Side-chain swaps in a minibinder against a bacterial acyl-CoA thioesterase

The binder covers an exposed strand of a bacterial acyl-CoA thioesterase, together with an aromatic patch and nearby loops. Nothing here is measured at the bench: structures and effects alike come from a predictive model.

Target: MTDKAASSTTFRVRYQETDQMGFVYYGNYFTWFEVGRTELFRAAGLPYTMMEEQGIYLPVTHAECNYKSSCKYDDLVTVVTGIEKITPVRIQFYYRVLAGDDRVLASGSTTHAFIDSSGRPVNLAKKAPVLWSKIQEIV

Starting binder, 81 residues: MKKIKLQKLQFDLANKLLKKYDEIEKTRIYFDFDKMELIAILTLKNGEKVIIIIMPDGTVLIFRFLDGKMTVDKFKVELKQ

Computed backbone of the complex, before any changes:
């Protein structure tokens, strides 16, 4: 399904990610999504810093998280990230957040526009055709 | 670059505001680059819906909906960093 295009990153929940009861803050899942997509692109040889050096930015235009189960400080967490859809002007990722015992903690998605440093839309296929081609190989 | 920084500040604020709510089932966030407005829609397990709007000047509106009743909170946050 998505396993060939998917990337996974595993880490332990840190204290600063949790409330006084030790449970992970809801907003922190979006930070974990960011880790996932950043590492997906890094593993493909396309780190975000490379794109930004070419004047290309990927701000979020839509994000969604469906919370299934809580997790706590020092739990083992795996973020599975893949590319759901890409066009020359937008990219959409999907995410699954798994506990160490394979329990699904959360799922979600993010959609990003390609823009330049002035905030104007970018057609990636025209502005950076080599980058565009490499991203399509990930999908 | 100014818009990208502002959006990041608005997104960070939205994430912090989620701390005010227990038992969130779903969060959806929309961002409008023309208006520079962030809209977060929370669905809580008890059926309550919360809509948070963060404007570029730091104005925050929070609408809460439960059983056909709506309440509104408004305040302003300095967006800096």
């Amino acid at each position: 399904m998505t396993d060939k295009a998917a990337s996974s990153t595993t880490f332990r929940v840190r204290y600063q990610e949790t409330d006084q009861m030790g449970f992970v803050y809801y907003g922190n899942y979006f930070t974990w999504f960011e880790v996932g997509r950043t590492e997906l692109f890094r593993a493909a040889g396309l780190p975000y810093t490379m794109m930004e050096e070419q004047g290309i930015y990927l701000p979020v235009t839509h994000a969604e998280c469906n919370y299934k189960s809580s997790c706590k400080y020092d739990d083992l967490v795996t973020v599975v990230t893949g590319i759901e859809k890409i066009t020359p002007v937008r990219i959409q990722f999907y995410y699954r957040v798994l506990a160490g015992d394979d329990r699904v903690l959360a799922s979600g998605s993010t959609t990003h526009a390609f823009i330049d440093s002035s905030g104007r839309p970018v057609n990636l296929a025209k502005k950076a055709p080599v980058l565009w081609s490499k991203i399509q190989e990930i999908v | 670059m100014k818009k990208i920084k502002l959006q990041k500040l608005q997104f960070d604020l939205a994430n912090k505001l989620l701390k005010k709510y227990d038992e969130i089932e779903k969060t959806r966030i929309y961002f409008d680059f023309d208006k520079m407005e962030l809209i977060a829609i929370l669905t809580l397990k008890n059926g309550e819906k919360v809509i948070i709007i963060i404007m570029p000047d730091g104005t925050v509106l929070i609408f809460r909906f439960l059983d056909g009743k709506m309440t509104v909170d408004k305040f302003k946050v300095e967006l800096k960093q």

The binder's first strand pairs with target T61 through Y67. Its first helix runs from target Y57, V60 and I115 to the patch containing target Y25 and Y26. Each variant is built on and compared with the reference, the best design so far. Swaps always name binder residues.

(1) M1W/I4V. Binder M1 forms a backbone hydrogen bond with target S117, and I4 packs against target Y57 and I115. The pair makes no appreciable difference to predicted binding, and the reference stands. W1 keeps the bond, which needs no particular side chain, while the shorter V4 only grazes I115. Some loss of packing here appears tolerable.

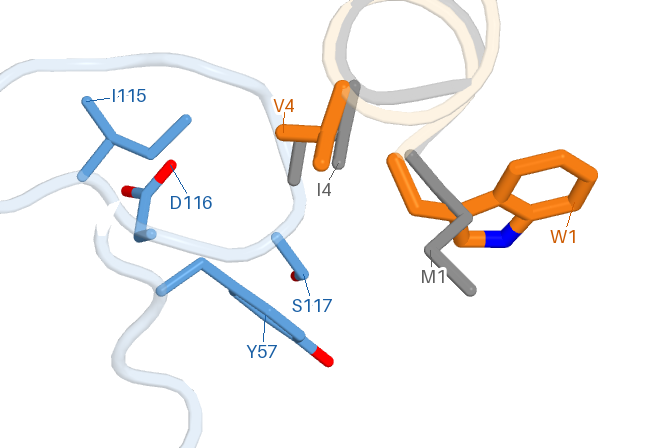
M1W/I4V near target Y57, I115, D116 and S117, with old side chains gray, new ones orange and target residues blue. In every panel, a dashed line is a polar contact in that particular model; the discussion ignores those that don't recur across predictions.

(2) M1S/Y30F. Binder M1 bonds to the backbone of target S117, and Y30 lies against target H62. If the binder takes on these swaps, its predicted engagement is enhanced, so this becomes the reference. S1 scarcely reaches S117, and binder F30 still lies against H62. Neither the terminal bond nor the tyrosine hydroxyl seems necessary, but the contacts do not explain the gain.

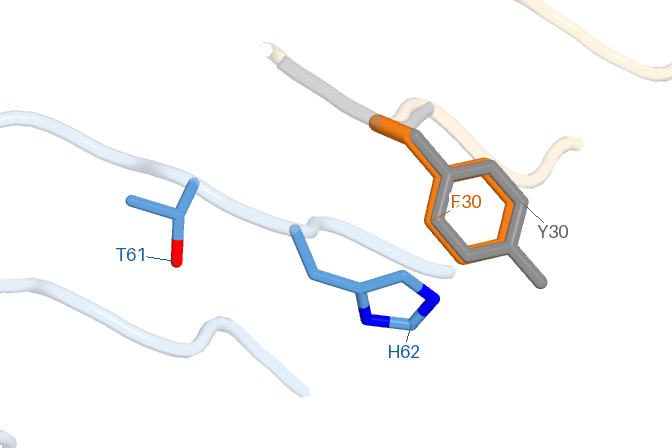
Y30F beside target T61 and H62.

(3) I4G/F33P. Binder I4 rests on target Y57 and I115, and F33 on target P59 and T61. Should both swaps be adopted, the target is expected to be held far more weakly, and they are dropped. Neither G4 nor P33 keeps a steady contact. Losing neighboring nonpolar supports probably loosens this end of the interface, and glycine may also destabilize the helix. The two effects cannot be separated.

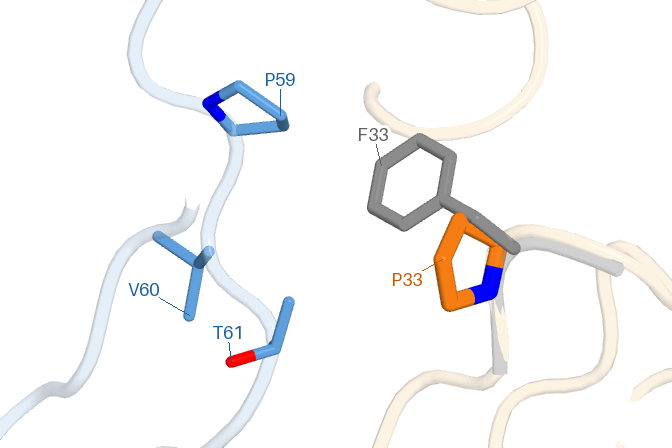
F33P with target P59, V60 and T61.

(4) I24Q/I29L. Binder I24 packs against target Y26 and Y67 and hydrogen-bonds to Y26 through its backbone. I29 touches target F30 and pairs with target A63. With these swaps, the modelled binder ends up binding worse, and the reference is unchanged. Q24 still meets both tyrosines but loses the bond, and binder L18 loses contact with Y26. L29 keeps its pairing and packs on F30 and A63. Polar glutamine may suit the aromatic patch poorly, though leucine's lower strand preference could also contribute.

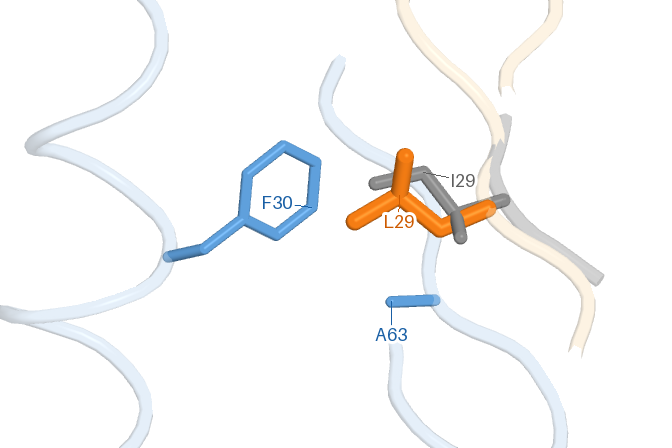
I29L against target F30 and A63.

(5) E23D/F33L. The backbone of binder E23 bonds to target Y26, and F33 covers target P59 and T61. Predicted affinity for this variant goes up, and it becomes the reference. D23 and L33 retain those contacts. In addition, binder I4 reaches P59, and K3 touches target G119 and bonds to its backbone. The smaller leucine may let the helix settle closer, although the gain belongs to the pair.

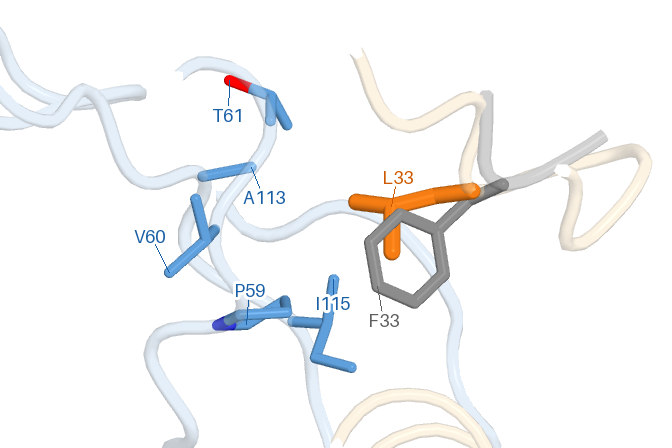
F33L among target P59, V60, T61, A113 and I115.

(6) Q7L/E25R. Binder Q7 packs on target P59 and V60 and hydrogen-bonds to the V60 backbone, while E25 pairs with target Y67. These swaps make the binder bind worse in the model and are discarded. R25 preserves the pairing, but L7 only brushes its partners. Binder F11 gains target F30, while the K3 contacts with G119 and the I4 contact with P59 disappear. Leucine cannot replace the amide's hydrogen bond, which plausibly positions the helix.

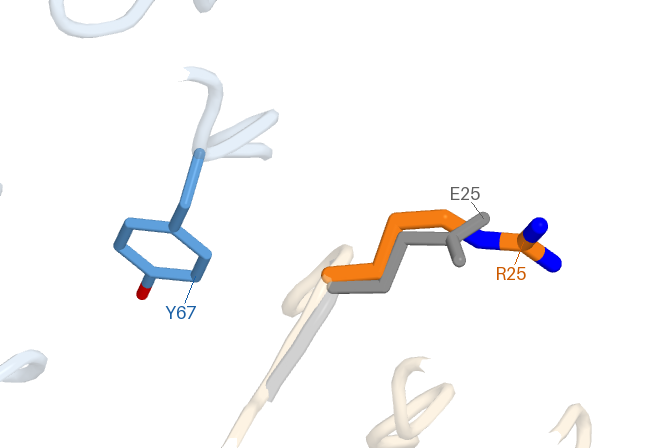
E25R next to target Y67.

(7) E25D/K26E. Binder E25 pairs with target Y67, while K26 packs on target E64 and N66 and forms a salt bridge with E64. If both swaps are made, engagement will likely be severely impaired, so neither is kept. D25 has no steady contact, and E26 only grazes Y67. Binder F11 shifts from target V60 to target F30, and K3 leaves G119. Repulsion from E64 and aspartate's poor fit in strands could each disrupt the pairing.

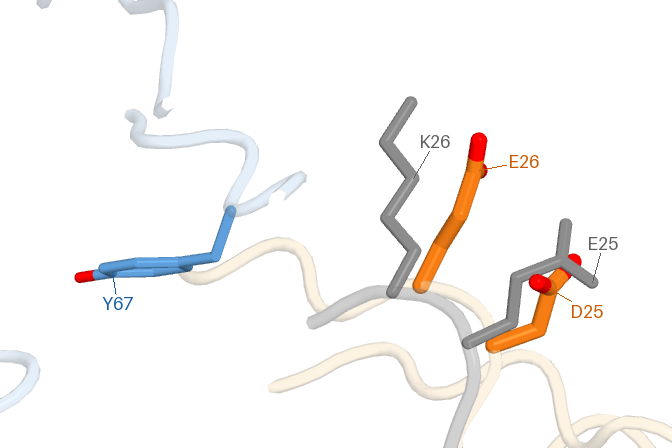
K26E and E25D near target Y67, with the old binder laid onto the new pose.

(8) K3A/D22R. Binder K3 touches and hydrogen-bonds to target G119, and D22 makes marginal contact with target Y26. With these swaps adopted, the target is predicted to be held more tightly, and the variant becomes the reference. A3 has no steady contact and R22 remains marginal, so the contacts leave the improvement unexplained. Alanine's preference for helices or the more positive charge might help.

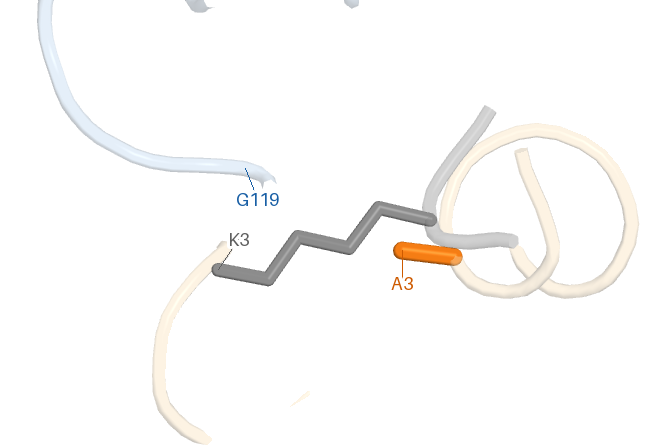
K3A near target G119.

(9) I4L/L18M. Binder I4 sits against target Y57 and I115, and L18 against target Y26. The binder ends up binding about as well as before in the prediction, and the reference stays. L4 exchanges I115 for target P59, while M18 remains on Y26. Both sites seem to accept another nonpolar side chain of similar size.

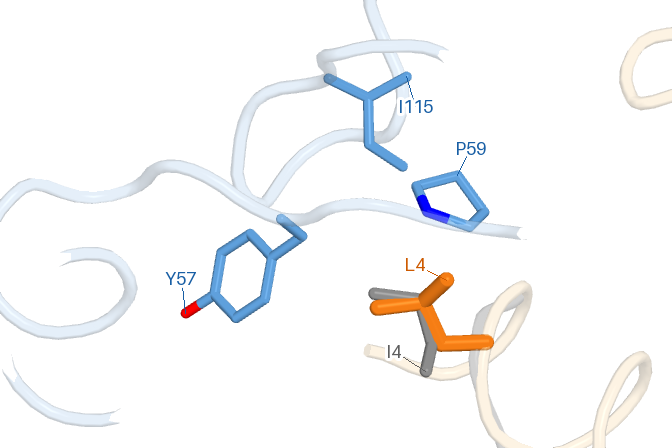
I4L with target Y57, P59 and I115.

(10) Q7V/R28T. Binder Q7 bonds to the backbone of target V60, and R28 packs against target E64 and forms a salt bridge with it. Predicted affinity drops sharply, and the swaps are set aside. The model cannot place this binder reliably, so its new contacts are unknown. Valine lacks the amide and threonine lacks the charge, so polar anchors on both helix and strand are presumably lost together.

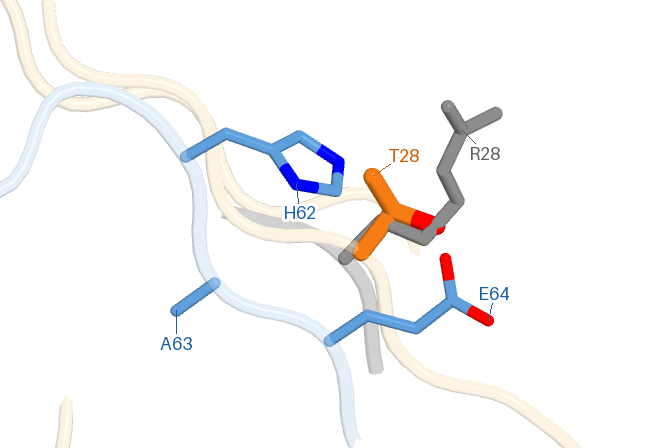
R28T near target H62, A63 and E64, with the variant laid onto the earlier design's pose.

(11) I4L/F30D. Binder I4 contacts target Y57 and I115, and binder F30 rests on target H62. These swaps leave computed binding essentially unchanged and are not carried forward. L4 keeps both partners and adds P59, while D30 hydrogen-bonds to H62. Binder K26 loses its packing on E64, and R28 its salt bridge. The histidine evidently accepts a polar partner, though the new bond may merely offset those losses.

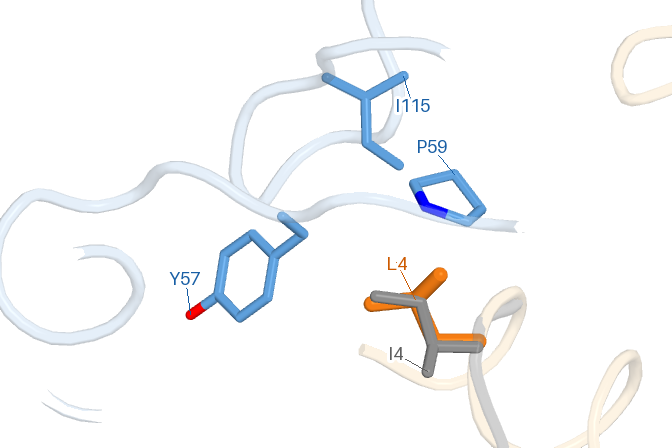
I4L beside target Y57, P59 and I115.

(12) A14V/F30D. Binder A14 has no steady target contact, and binder F30 packs on target H62. If the binder takes on this pair, its engagement will likely be preserved; the reference is retained. V14 also stays clear of the target. D30 bonds to H62, which now also meets binder R28 and the I29 backbone. Both K26 and R28 lose their salt bridges to E64, suggesting that contacts around H62 can compensate.

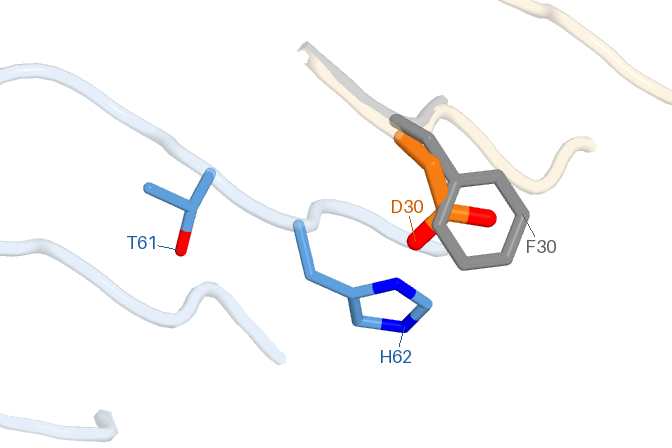
F30D with target T61 and H62.

(13) L18M/R28P. Binder L18 lies on target Y26, and R28 packs and pairs its charge with target E64. Should these swaps be adopted, the predicted hold on the target is much weaker, and they are dropped. M18 touches Y26 and G27, but P28 only skims target H62, A63 and E64. New contacts, Q7 packing on target V60 and an R22 salt bridge to target D19, do not make up the loss. Since L18M is tolerated in variant 9, proline is the likely cause: it removes the charge and probably distorts the strand.

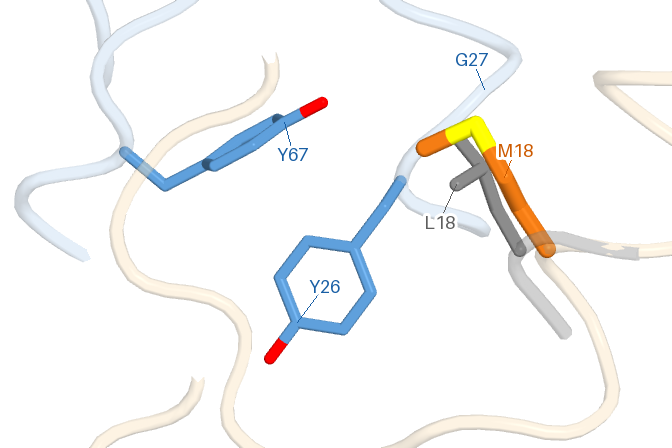
L18M with target Y26, G27 and Y67.

(14) L18M/E25K. Binder L18 touches target Y26, and E25 pairs with the backbone of target Y67. With this pair, the modelled binder ends up binding much as before, and the reference holds. M18 adds G27, and K25 keeps the pairing. A backbone contact can apparently survive a charge reversal, which points to Q7L as the likelier liability in variant 6.

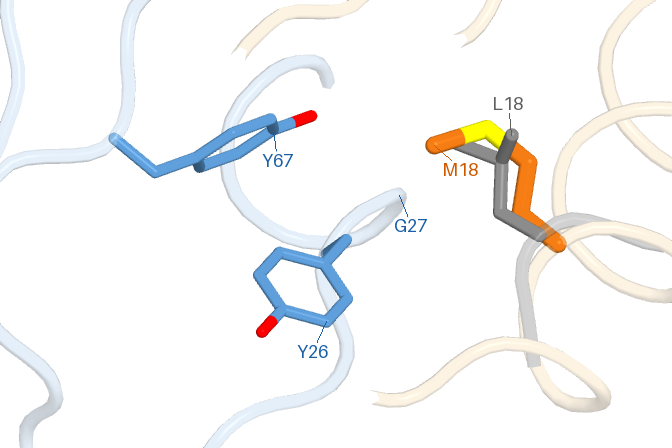
L18M near target Y26, G27 and Y67.

(15) I4L/E25K. Binder I4 packs on target Y57 and I115, and E25 is backbone-bonded to target Y67. Predicted affinity stays about the same, so neither swap is kept. L4 spans Y57, P59 and I115, while K25 remains paired. Reaching P59 seems to add little where isoleucine already supplies a nonpolar surface.

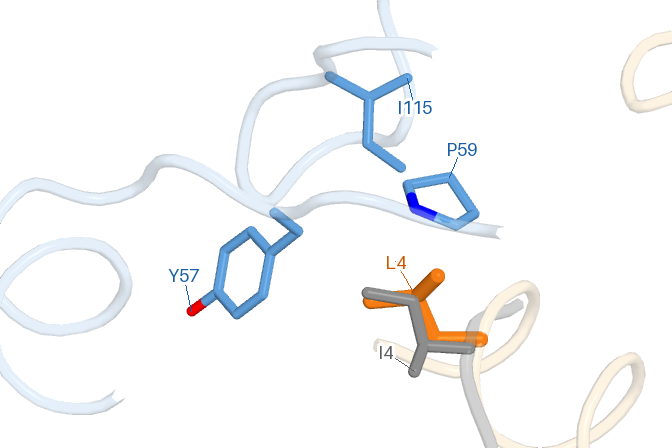
I4L against target Y57, P59 and I115.

(16) L18M/F30D. Binder L18 rests on target Y26, and binder F30 on target H62. The pair makes the binder bind no differently in the model, and the reference stands. M18 reaches Y26 and G27, D30 bonds to H62, and R28 packs on H62. Meanwhile K26 and R28 lose packing on E64, and K26 its salt bridge. Again, gains at H62 appear to balance losses at E64.

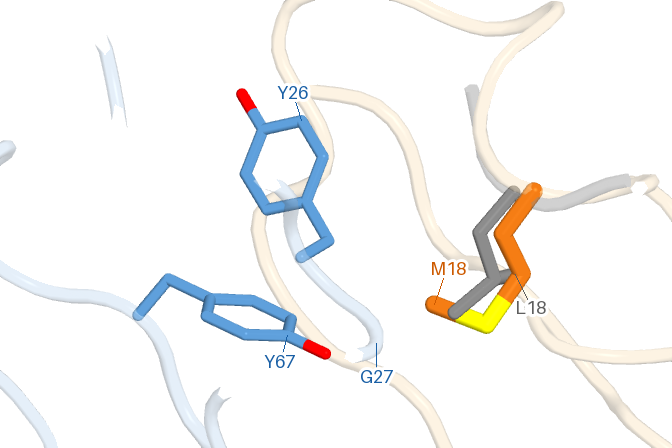
L18M beside target Y26, G27 and Y67.

The best design is variant 8, which carries M1S/K3A/D22R/E23D/Y30F/F33L. It is predicted to bind far better than the starting binder, and its interface is modelled with confidence.

Final binder: SKAIKLQKLQFDLANKLLKKYRDIEKTRIFFDLDKMELIAILTLKNGEKVIIIIMPDGTVLIFRFLDGKMTVDKFKVELKQ

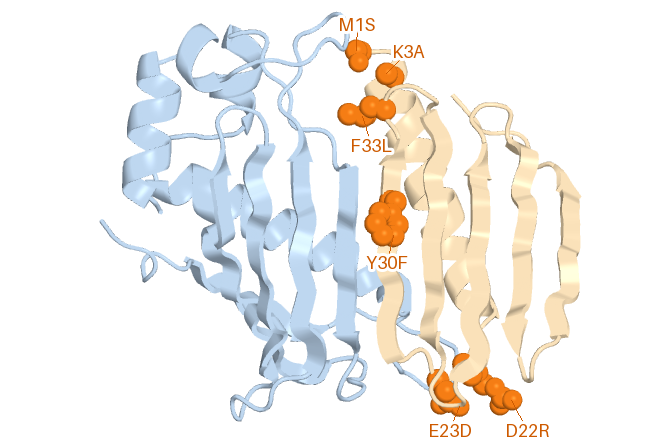
The final complex, with the target pale blue, the binder pale orange and side chains that differ from the start as orange spheres.

Against this target, the predictions favor an intact strand, with binder positions 25, 27, 29 and 31 pairing with target Y67, C65, A63 and T61. Position 25 accepts glutamate or lysine. Basic residues at 26 and 28 suit target E64, although their salt bridges can lapse when D30 bonds to target H62. Phenylalanine serves about equally well at 30.

Around the strand, the model favors isoleucine or leucine at binder position 4 for Y57 and I115, leucine at 33 for P59 and T61, leucine or methionine at 18 for Y26, and retaining I24 and I29 against the aromatic patch. Glutamine at 7 supplies a hydrogen bond to the V60 backbone. Binder F11, N15, K19, T27 and F31 also line the interface but are untested. Because swaps come in pairs, individual blame remains uncertain, but the predictions advise against proline at 28, acidic 26 alongside aspartate at 25, nonpolar residues at 7, and stripping the packing from 4 and 33 together.